A helical minibinder against an actinomycete protein tyrosine phosphatase

The target is a protein tyrosine phosphatase from Actinomycetes, an enzyme that removes phosphate from phosphotyrosine.

Target sequence: MTYRICVVCTGNICRSPMLEFLLREALDDAGLADRVEVDSAGISAEESGNPADPRTLAVLRRNAHADWGGSSHRARRIEKSWLADRDLVLAADSGHLRALRRLAGGEPDHVRLIRSFDPAAVAAGTLDVDDPWYGWTDNAFDQTYAELQAAIPGILAHVEAALAER

The site is mostly loops. It includes the target's aromatic W133, Y134 and W136, its acidic E46 and E47, the stretch from D53 to R55, and a patch around T10 and H96. The binder has 84 residues and three helices.

Starting binder sequence: QSIDDVSDESILKLRKSYKDFIYALHELRENGGSNKSLKKKVEKKYSKLSSVFEKILSGLSMSVSGREEFKKLLKKILKKKRRF

Predicted starting complex, target first:
Amino acid sequence: MTYRICVVCTGNICRSPMLEFLLREALDDAGLADRVEVDSAGISAEESGNPADPRTLAVLRRNAHADWGGSSHRARRIEKSWLADRDLVLAADSGHLRALRRLAGGEPDHVRLIRSFDPAAVAAGTLDVDDPWYGWTDNAFDQTYAELQAAIPGILAHVEAALAER
Amino acid sequence: QSIDDVSDESILKLRKSYKDFIYALHELRENGGSNKSLKKKVEKKYSKLSSVFEKILSGLSMSVSGREEFKKLLKKILKKKRRF
Repeated sequence: MTYRICVVCTGNICRSPMLEFLLREALDDAGLADRVEVDSAGISAEESGNPADPRTLAVLRRNAHADWGGSSHRARRIEKSWLADRDLVLAADSGHLRALRRLAGGEPDHVRLIRSFDPAAVAAGTLDVDDPWYGWTDNAFDQTYAELQAAIPGILAHVEAALAER
Repeated sequence: QSIDDVSDESILKLRKSYKDFIYALHELRENGGSNKSLKKKVEKKYSKLSSVFEKILSGLSMSVSGREEFKKLLKKILKKKRRF
């Protein structure tokens, strides 16, 4: 059975697609692409049908990443059934986590903050990935990129452990 | 007089004009920041954003001075409809 990850932010054009593409690349590099699938969604339908924010794609390009779905991305809103259909759901901030918990009717163990997988962020108590959409400069997207990248080793370790138990 | 009184229609217009401005600004930067045509596009989109924003502020009997106050209040109004 394929292990399924869904990344969640508000509009599904900045934070969640950025991590989706970074994770897809990292999983492929780890030889896990045929065992793990990644997608992303928004809490809100406000951007449904729209492409990724061009600044999301720009930060990935300037960091030398190939196109892991960015050019074809279309925003979509999460559905309640996905909370049962995904093995791991990654929330970008505490607001998203709370919304997902309300949708689930509880606090399922597989719904986690992205930065809870980054030991340095856990130690610092800084578990939110701030929304870069409101920034007038590229710095906000560079910061988002760095925060998402720092969480990837912990996410991969978690997924590898889960796969070993299957 | 509160930002909570801003209508959904006004917030959608503000969001659209902000998005148009930000994407034009990004395009200008991606092209080195000095392209005359892209500079004019940014100026046009900013003028539209400012017009929409000032109309909202006028309806609230508010005003802003300076770019930093503009950015802060704009962000606050835009975030009003993203609670969940």

All structures and outcomes here are computed predictions, untested by experiment. Each variant carries substitutions in the incumbent, the best binder so far, and is compared with it.

We begin with Y18→E/R67→H. Y18, in helix 1, lies against target W133, Y134 and W136 and hydrogen-bonds to the backbone of the first two; R67, in helix 3, grazes W136. The variant is predicted to bind worse and is dropped. E18 hydrogen-bonds to both tryptophans but loses Y134, while H67 stays marginal. A carboxylate is probably a poor replacement for a ring among these aromatics.

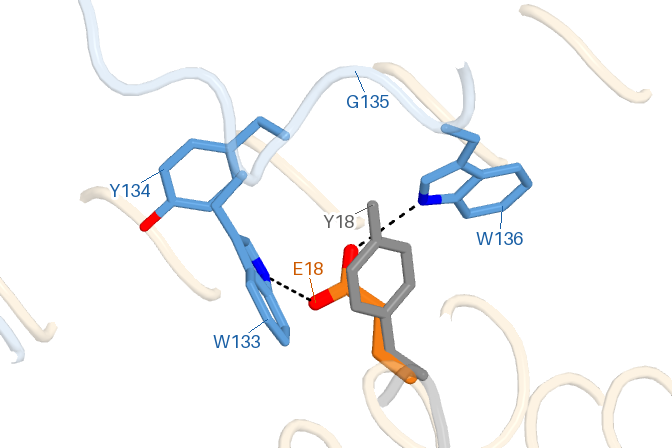
Y18→E beside target W133 to W136, with the old side chain gray, the new one orange and target residues blue. The close-ups each come from a single predicted structure, whose polar contacts are dashed; the text follows the consensus of the predictions, so the two can differ.

In L78→K/F84→D, the helix 3 leucine rests on target Y134, and the terminal phenylalanine on T10, I43, G95, H96 and A99. Once these substitutions are introduced, the modelled interaction weakens sharply, and the starting design stays. No reliable pose emerges. Putting charges at two hydrophobic contacts could explain this, though the blame cannot be divided.

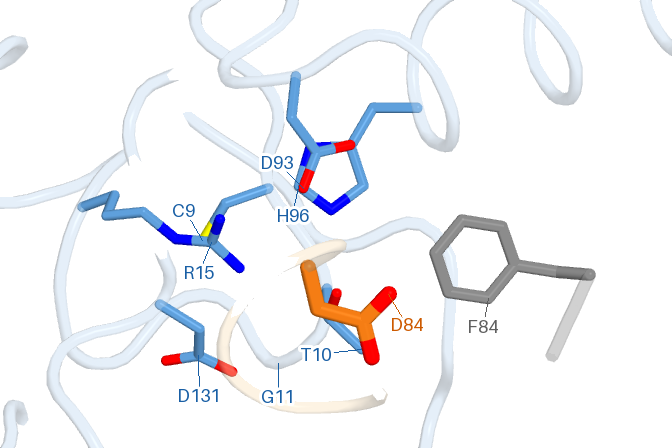
F84→D, with the variant laid onto the earlier pose, near target T10, H96 and D131.

Q1→S/R67→L alters the N-terminus, which has no steady contact, and the arginine at the edge of target W136. Per the model, this enhances recognition, and the variant becomes the incumbent. S1 remains free, while L67 settles against W136. A nonpolar partner for the indole is the likelier cause, although it is not tested alone.

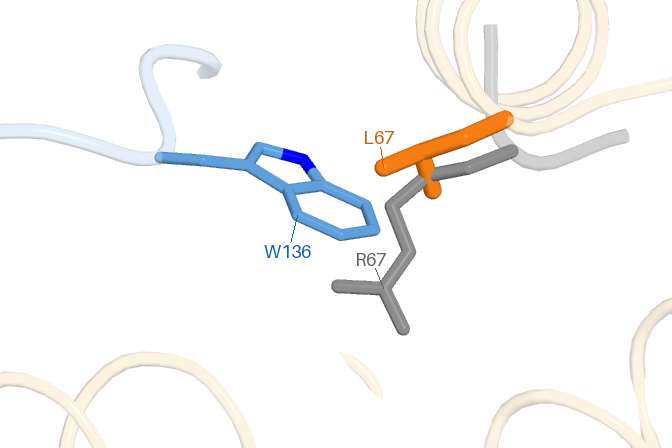
R67→L beside target W136.

Next comes R15→V/F84→S. The binder's R15, in helix 1, forms salt bridges with target E46 and E47 and leans on W133; F84 has no steady contact in this incumbent. Predicted binding is diminished, and the variant is discarded. V15 keeps only W133 and S84 makes no lasting contact, which points to the lost charge pairing.

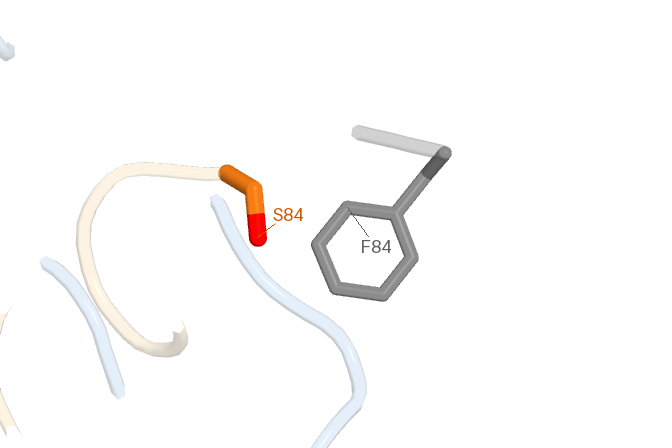
F84→S, with the old binder laid onto the new pose and no target residue close enough to draw.

Y18→L/K79→Q replaces the tyrosine among the target's aromatics and a helix 3 lysine lying on target Y134. Computed binding is reduced, so the incumbent stands. Both new residues keep their packing partners, but L18 cannot hydrogen-bond through its side chain, and binder I22, Y46 and L67 lose W136. The larger polar ring may help hold that loop in place.

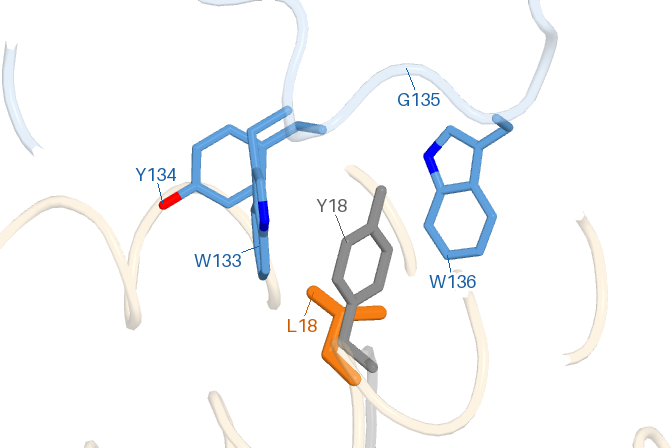
Y18→L beside target W133 to W136.

E30→M/L67→Y changes a helix 1 glutamate near the like-charged target D138, and the leucine on W136. With these, the binder is expected to hold the target much less firmly, and neither is kept. M30 finds no partner, Y67 only brushes W136, and binder R15 loses its bridge to E47 and Y18 its bond to W133. Tyrosine may be too bulky at 67, outweighing any relief of repulsion.

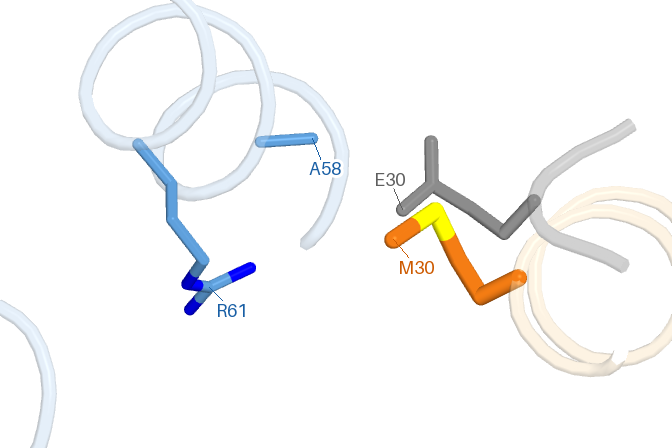
E30→M near target A58 and R61.

In Y46→M/L78→H, the binder's helix 2 tyrosine touches target W136, and its leucine touches W133 and Y134. This variant is predicted to bind far worse and is dropped. H78 gains hydrogen bonds to target E46 and Y134 but leaves W133, and M46 loses W136. The polar gains apparently cannot repay the lost packing.

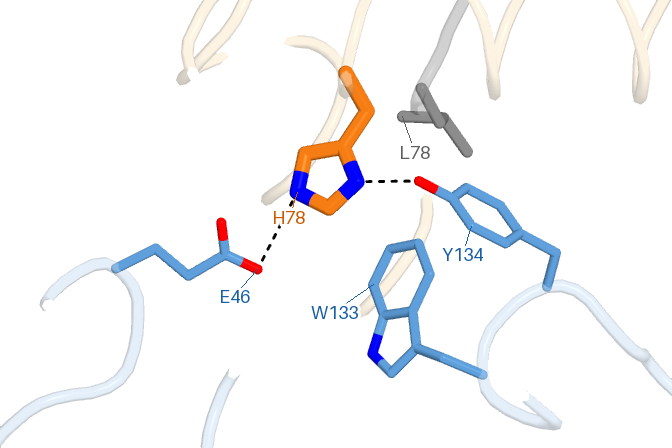
L78→H beside target E46, W133 and Y134.

H26→T/L78→Y pairs that leucine with a helix 1 histidine lying over target P54 and R55. The modelled interaction weakens greatly, leaving the incumbent in place. T26 reaches only P54. Y78 keeps both aromatic partners, but binder Y46 loses W136 and K79 loses Y134. Threonine may be too short, or the added ring may displace its neighbours.

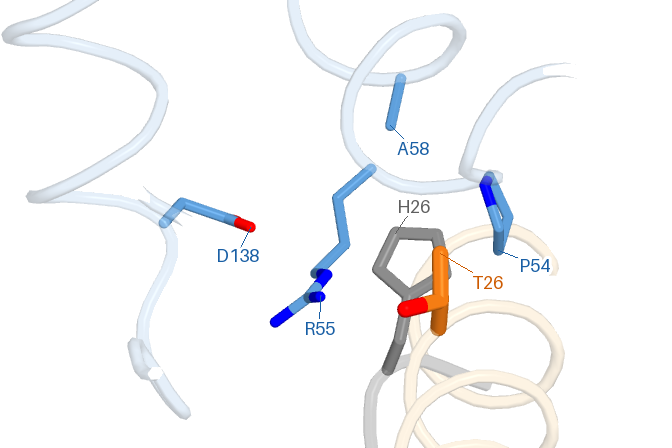
H26→T near target P54, R55, A58 and D138.

R15→L/H26→Y replaces the arginine bridging target E46 and E47, and the histidine on P54 and R55. Per the model, recognition is severely impaired, and the variant is set aside. There is no dependable pose to inspect. Losing the charge at 15 is a plausible cause, as with valine, but the tyrosine may contribute.

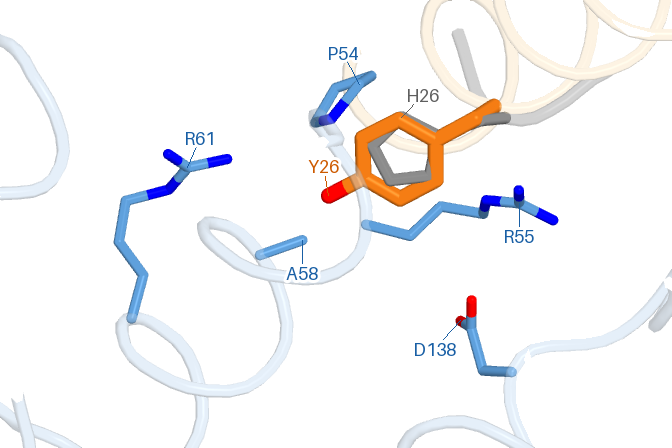
H26→Y near target P54, R55, A58, R61 and D138.

H26→F/K71→I takes the same histidine with a helix 3 lysine resting on target W136. Predicted binding is diminished, and the incumbent stays. F26 adds A58 to its partners and I71 retains W136, yet binder Y18 trades its bond to the W133 backbone for one to W136, and Y46 loses W136. Extra hydrophobicity seems not to offset the rearrangement.

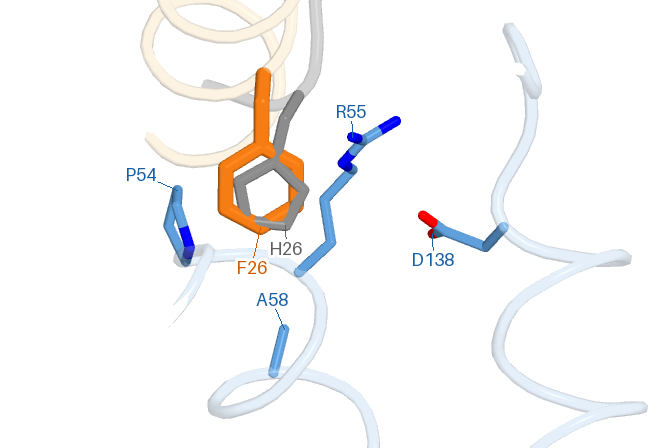
H26→F near target P54, R55, A58 and D138.

Both residues changed in F21→M/L67→Y sit against target W136, the phenylalanine from helix 1. Computed binding is greatly reduced, and the pair is rejected. M21 keeps the contact, but Y67 again hardly makes it, and the same bonds to target E47 and W133 disappear. That repetition casts suspicion on the tyrosine.

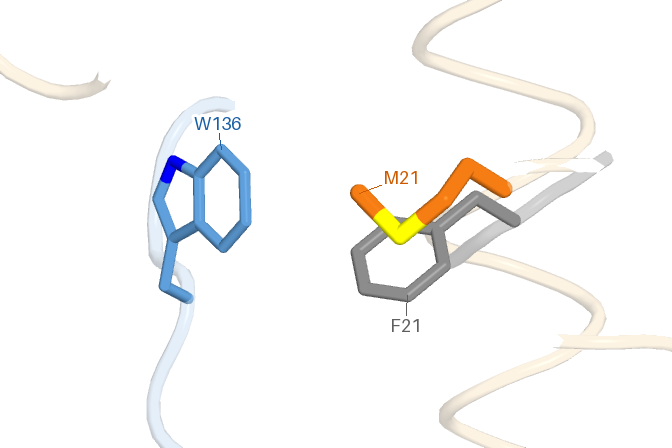
F21→M beside target W136.

Y23→F/K71→A alters a helix 1 tyrosine on target D53 and P54, and the lysine on W136. The binder is expected to hold far less firmly, so neither substitution is carried forward. No convincing pose is found. The hydroxyl, which can bond to D53, or the lysine's long aliphatic stem could be what is missed.

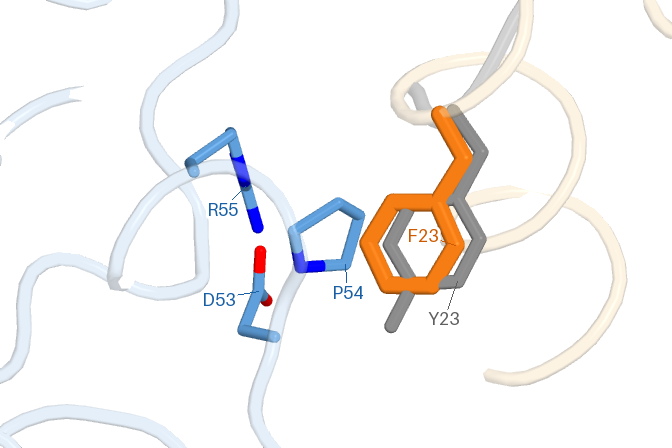
Y23→F near target D53, P54 and R55.

E30→S/K75→R changes the glutamate near target D138 and a helix 3 lysine on Y134. The variant is predicted to bind worse and is dropped. S30 makes no steady contact, while R75 keeps Y134 and adds a salt bridge to D130. These contacts do not explain the decline.

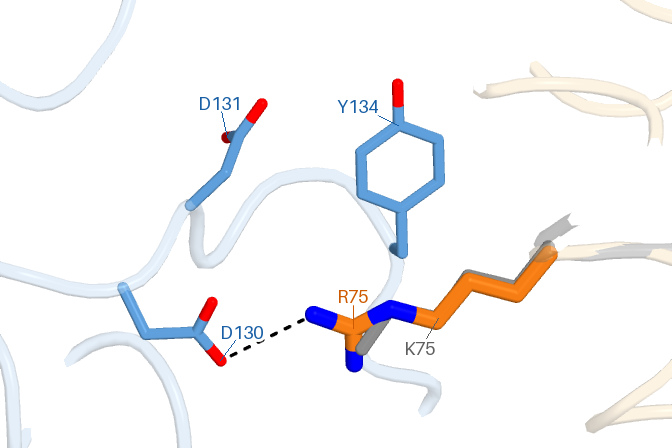
K75→R beside target D130, D131 and Y134.

In K81→L/R82→Y, the lysine in helix 3 has no steady partner, and the arginine in the following loop just grazes target E46. The modelled interaction strengthens, and this becomes the incumbent. L81 contacts E46, while Y82 nestles against T10, S44 and E46 and hydrogen-bonds to the last, although binder R15 loses its bridge to E46. Closer packing probably outweighs the lost charges, with the credit shared in unknown proportion.

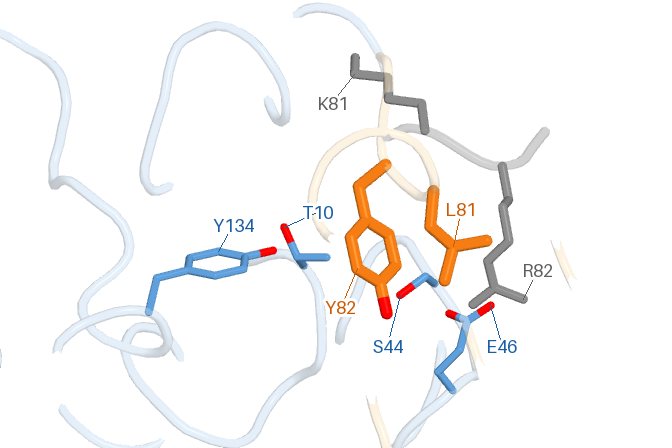
K81→L/R82→Y, with the old binder laid onto the new pose, beside target T10, S44, E46 and Y134.

Y23→E/L78→F replaces a tyrosine that now hydrogen-bonds to target D53 as well as touching P54, and the leucine on Y134. Per the model, recognition is badly impaired, and the incumbent stands. No trustworthy pose results. Glutamate would be expected to repel D53, and phenylalanine may fit poorly at 78.

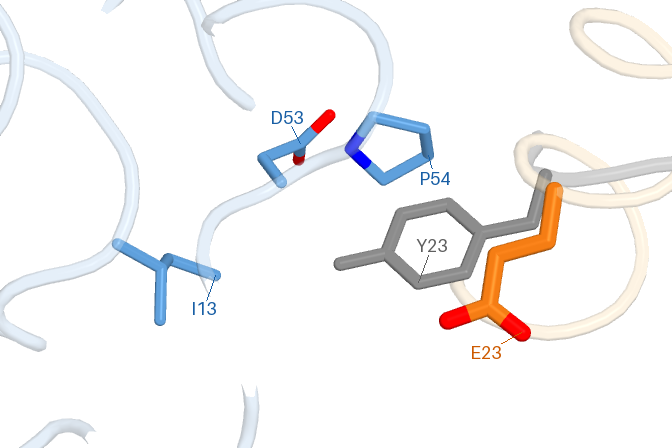
Y23→E, with the variant laid onto the earlier pose, near target I13, D53 and P54.

L12→H/Y18→L changes a helix 1 leucine against target E46 and the tyrosine bonded to the W133 and Y134 backbone. Predicted binding is greatly diminished, and the variant is discarded. H12 scarcely reaches E46, L18 retains only W133, and binder Y82 loses its hydrogen bond to E46. Leucine again looks inadequate at 18, though H12 may add to the damage.

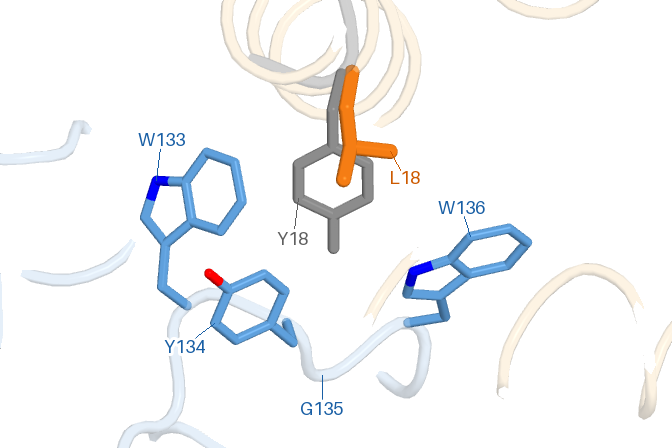
Y18→L beside target W133 to W136.

Y18→W/K36→P takes that tyrosine with a helix 2 lysine that has no steady contact. Computed binding improves, and the variant becomes the incumbent. W18 spans target W133, Y134, G135 and W136 and keeps the hydrogen bond to the W133 backbone, though the bond to Y134 goes and binder L67 loses W136. The broad indole, which still offers a donor, is the likely reason, but an indirect effect of the non-contacting P36 cannot be excluded.

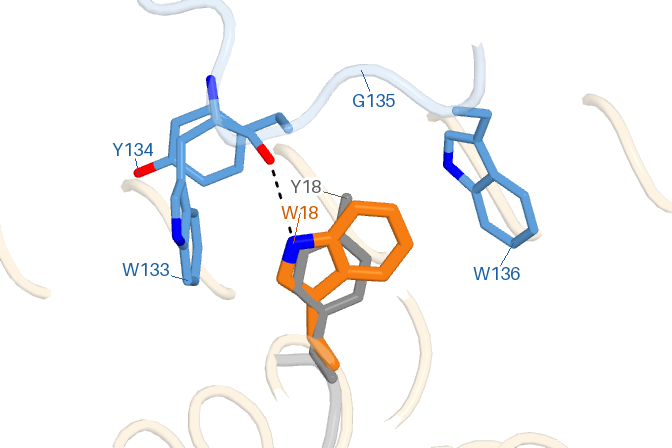
Y18→W beside target W133 to W136.

That variant is the best overall, carrying Q1→S/Y18→W/K36→P/R67→L/K81→L/R82→Y. It is predicted to bind far better than the start, with a confidently modelled interface.

Final binder sequence: SSIDDVSDESILKLRKSWKDFIYALHELRENGGSNPSLKKKVEKKYSKLSSVFEKILSGLSMSVSGLEEFKKLLKKILKKLYRF

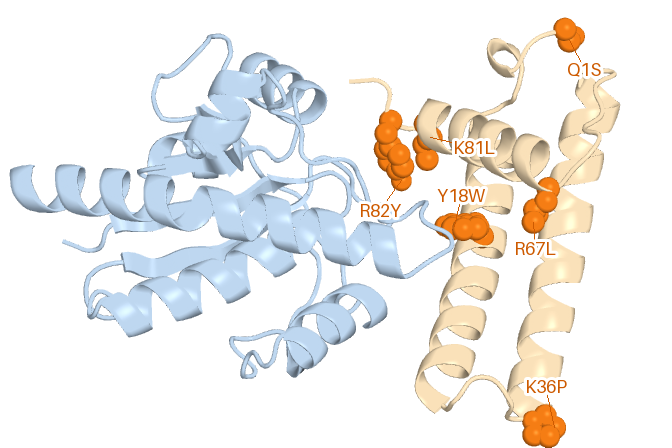
The final complex, with the target pale blue, the binder pale orange and the side chains that differ from the start as orange spheres.

The predictions favor, above all, a binder that wraps the target's W133 to W136 loop. Position 18 wants a large aromatic able to donate a hydrogen bond to the backbone. Binder F21, Y46, F70 and K71 surround W136, while K75, L78 and K79 cover Y134. Leucine is the preferred residue tried at 67, although its contact with W136 does not persist.

Around that core, the predictions favor positive charge at binder 15 and 19 facing target E47, with Y23 and H26 over the D53 to R55 stretch and E30 paired with R61. At the C-terminus, L81 with Y82 is preferred, the tyrosine reaching target T10, S44 and E46, and F84 again lies against the H96 patch in the final model.

The choices to avoid, inferred from paired substitutions, are glutamate or leucine at 18, nonpolar residues at 15, tyrosine at 67, and the replacements tried at 23, 26 and 78. A new hydrogen bond or salt bridge does not by itself bring better predicted binding.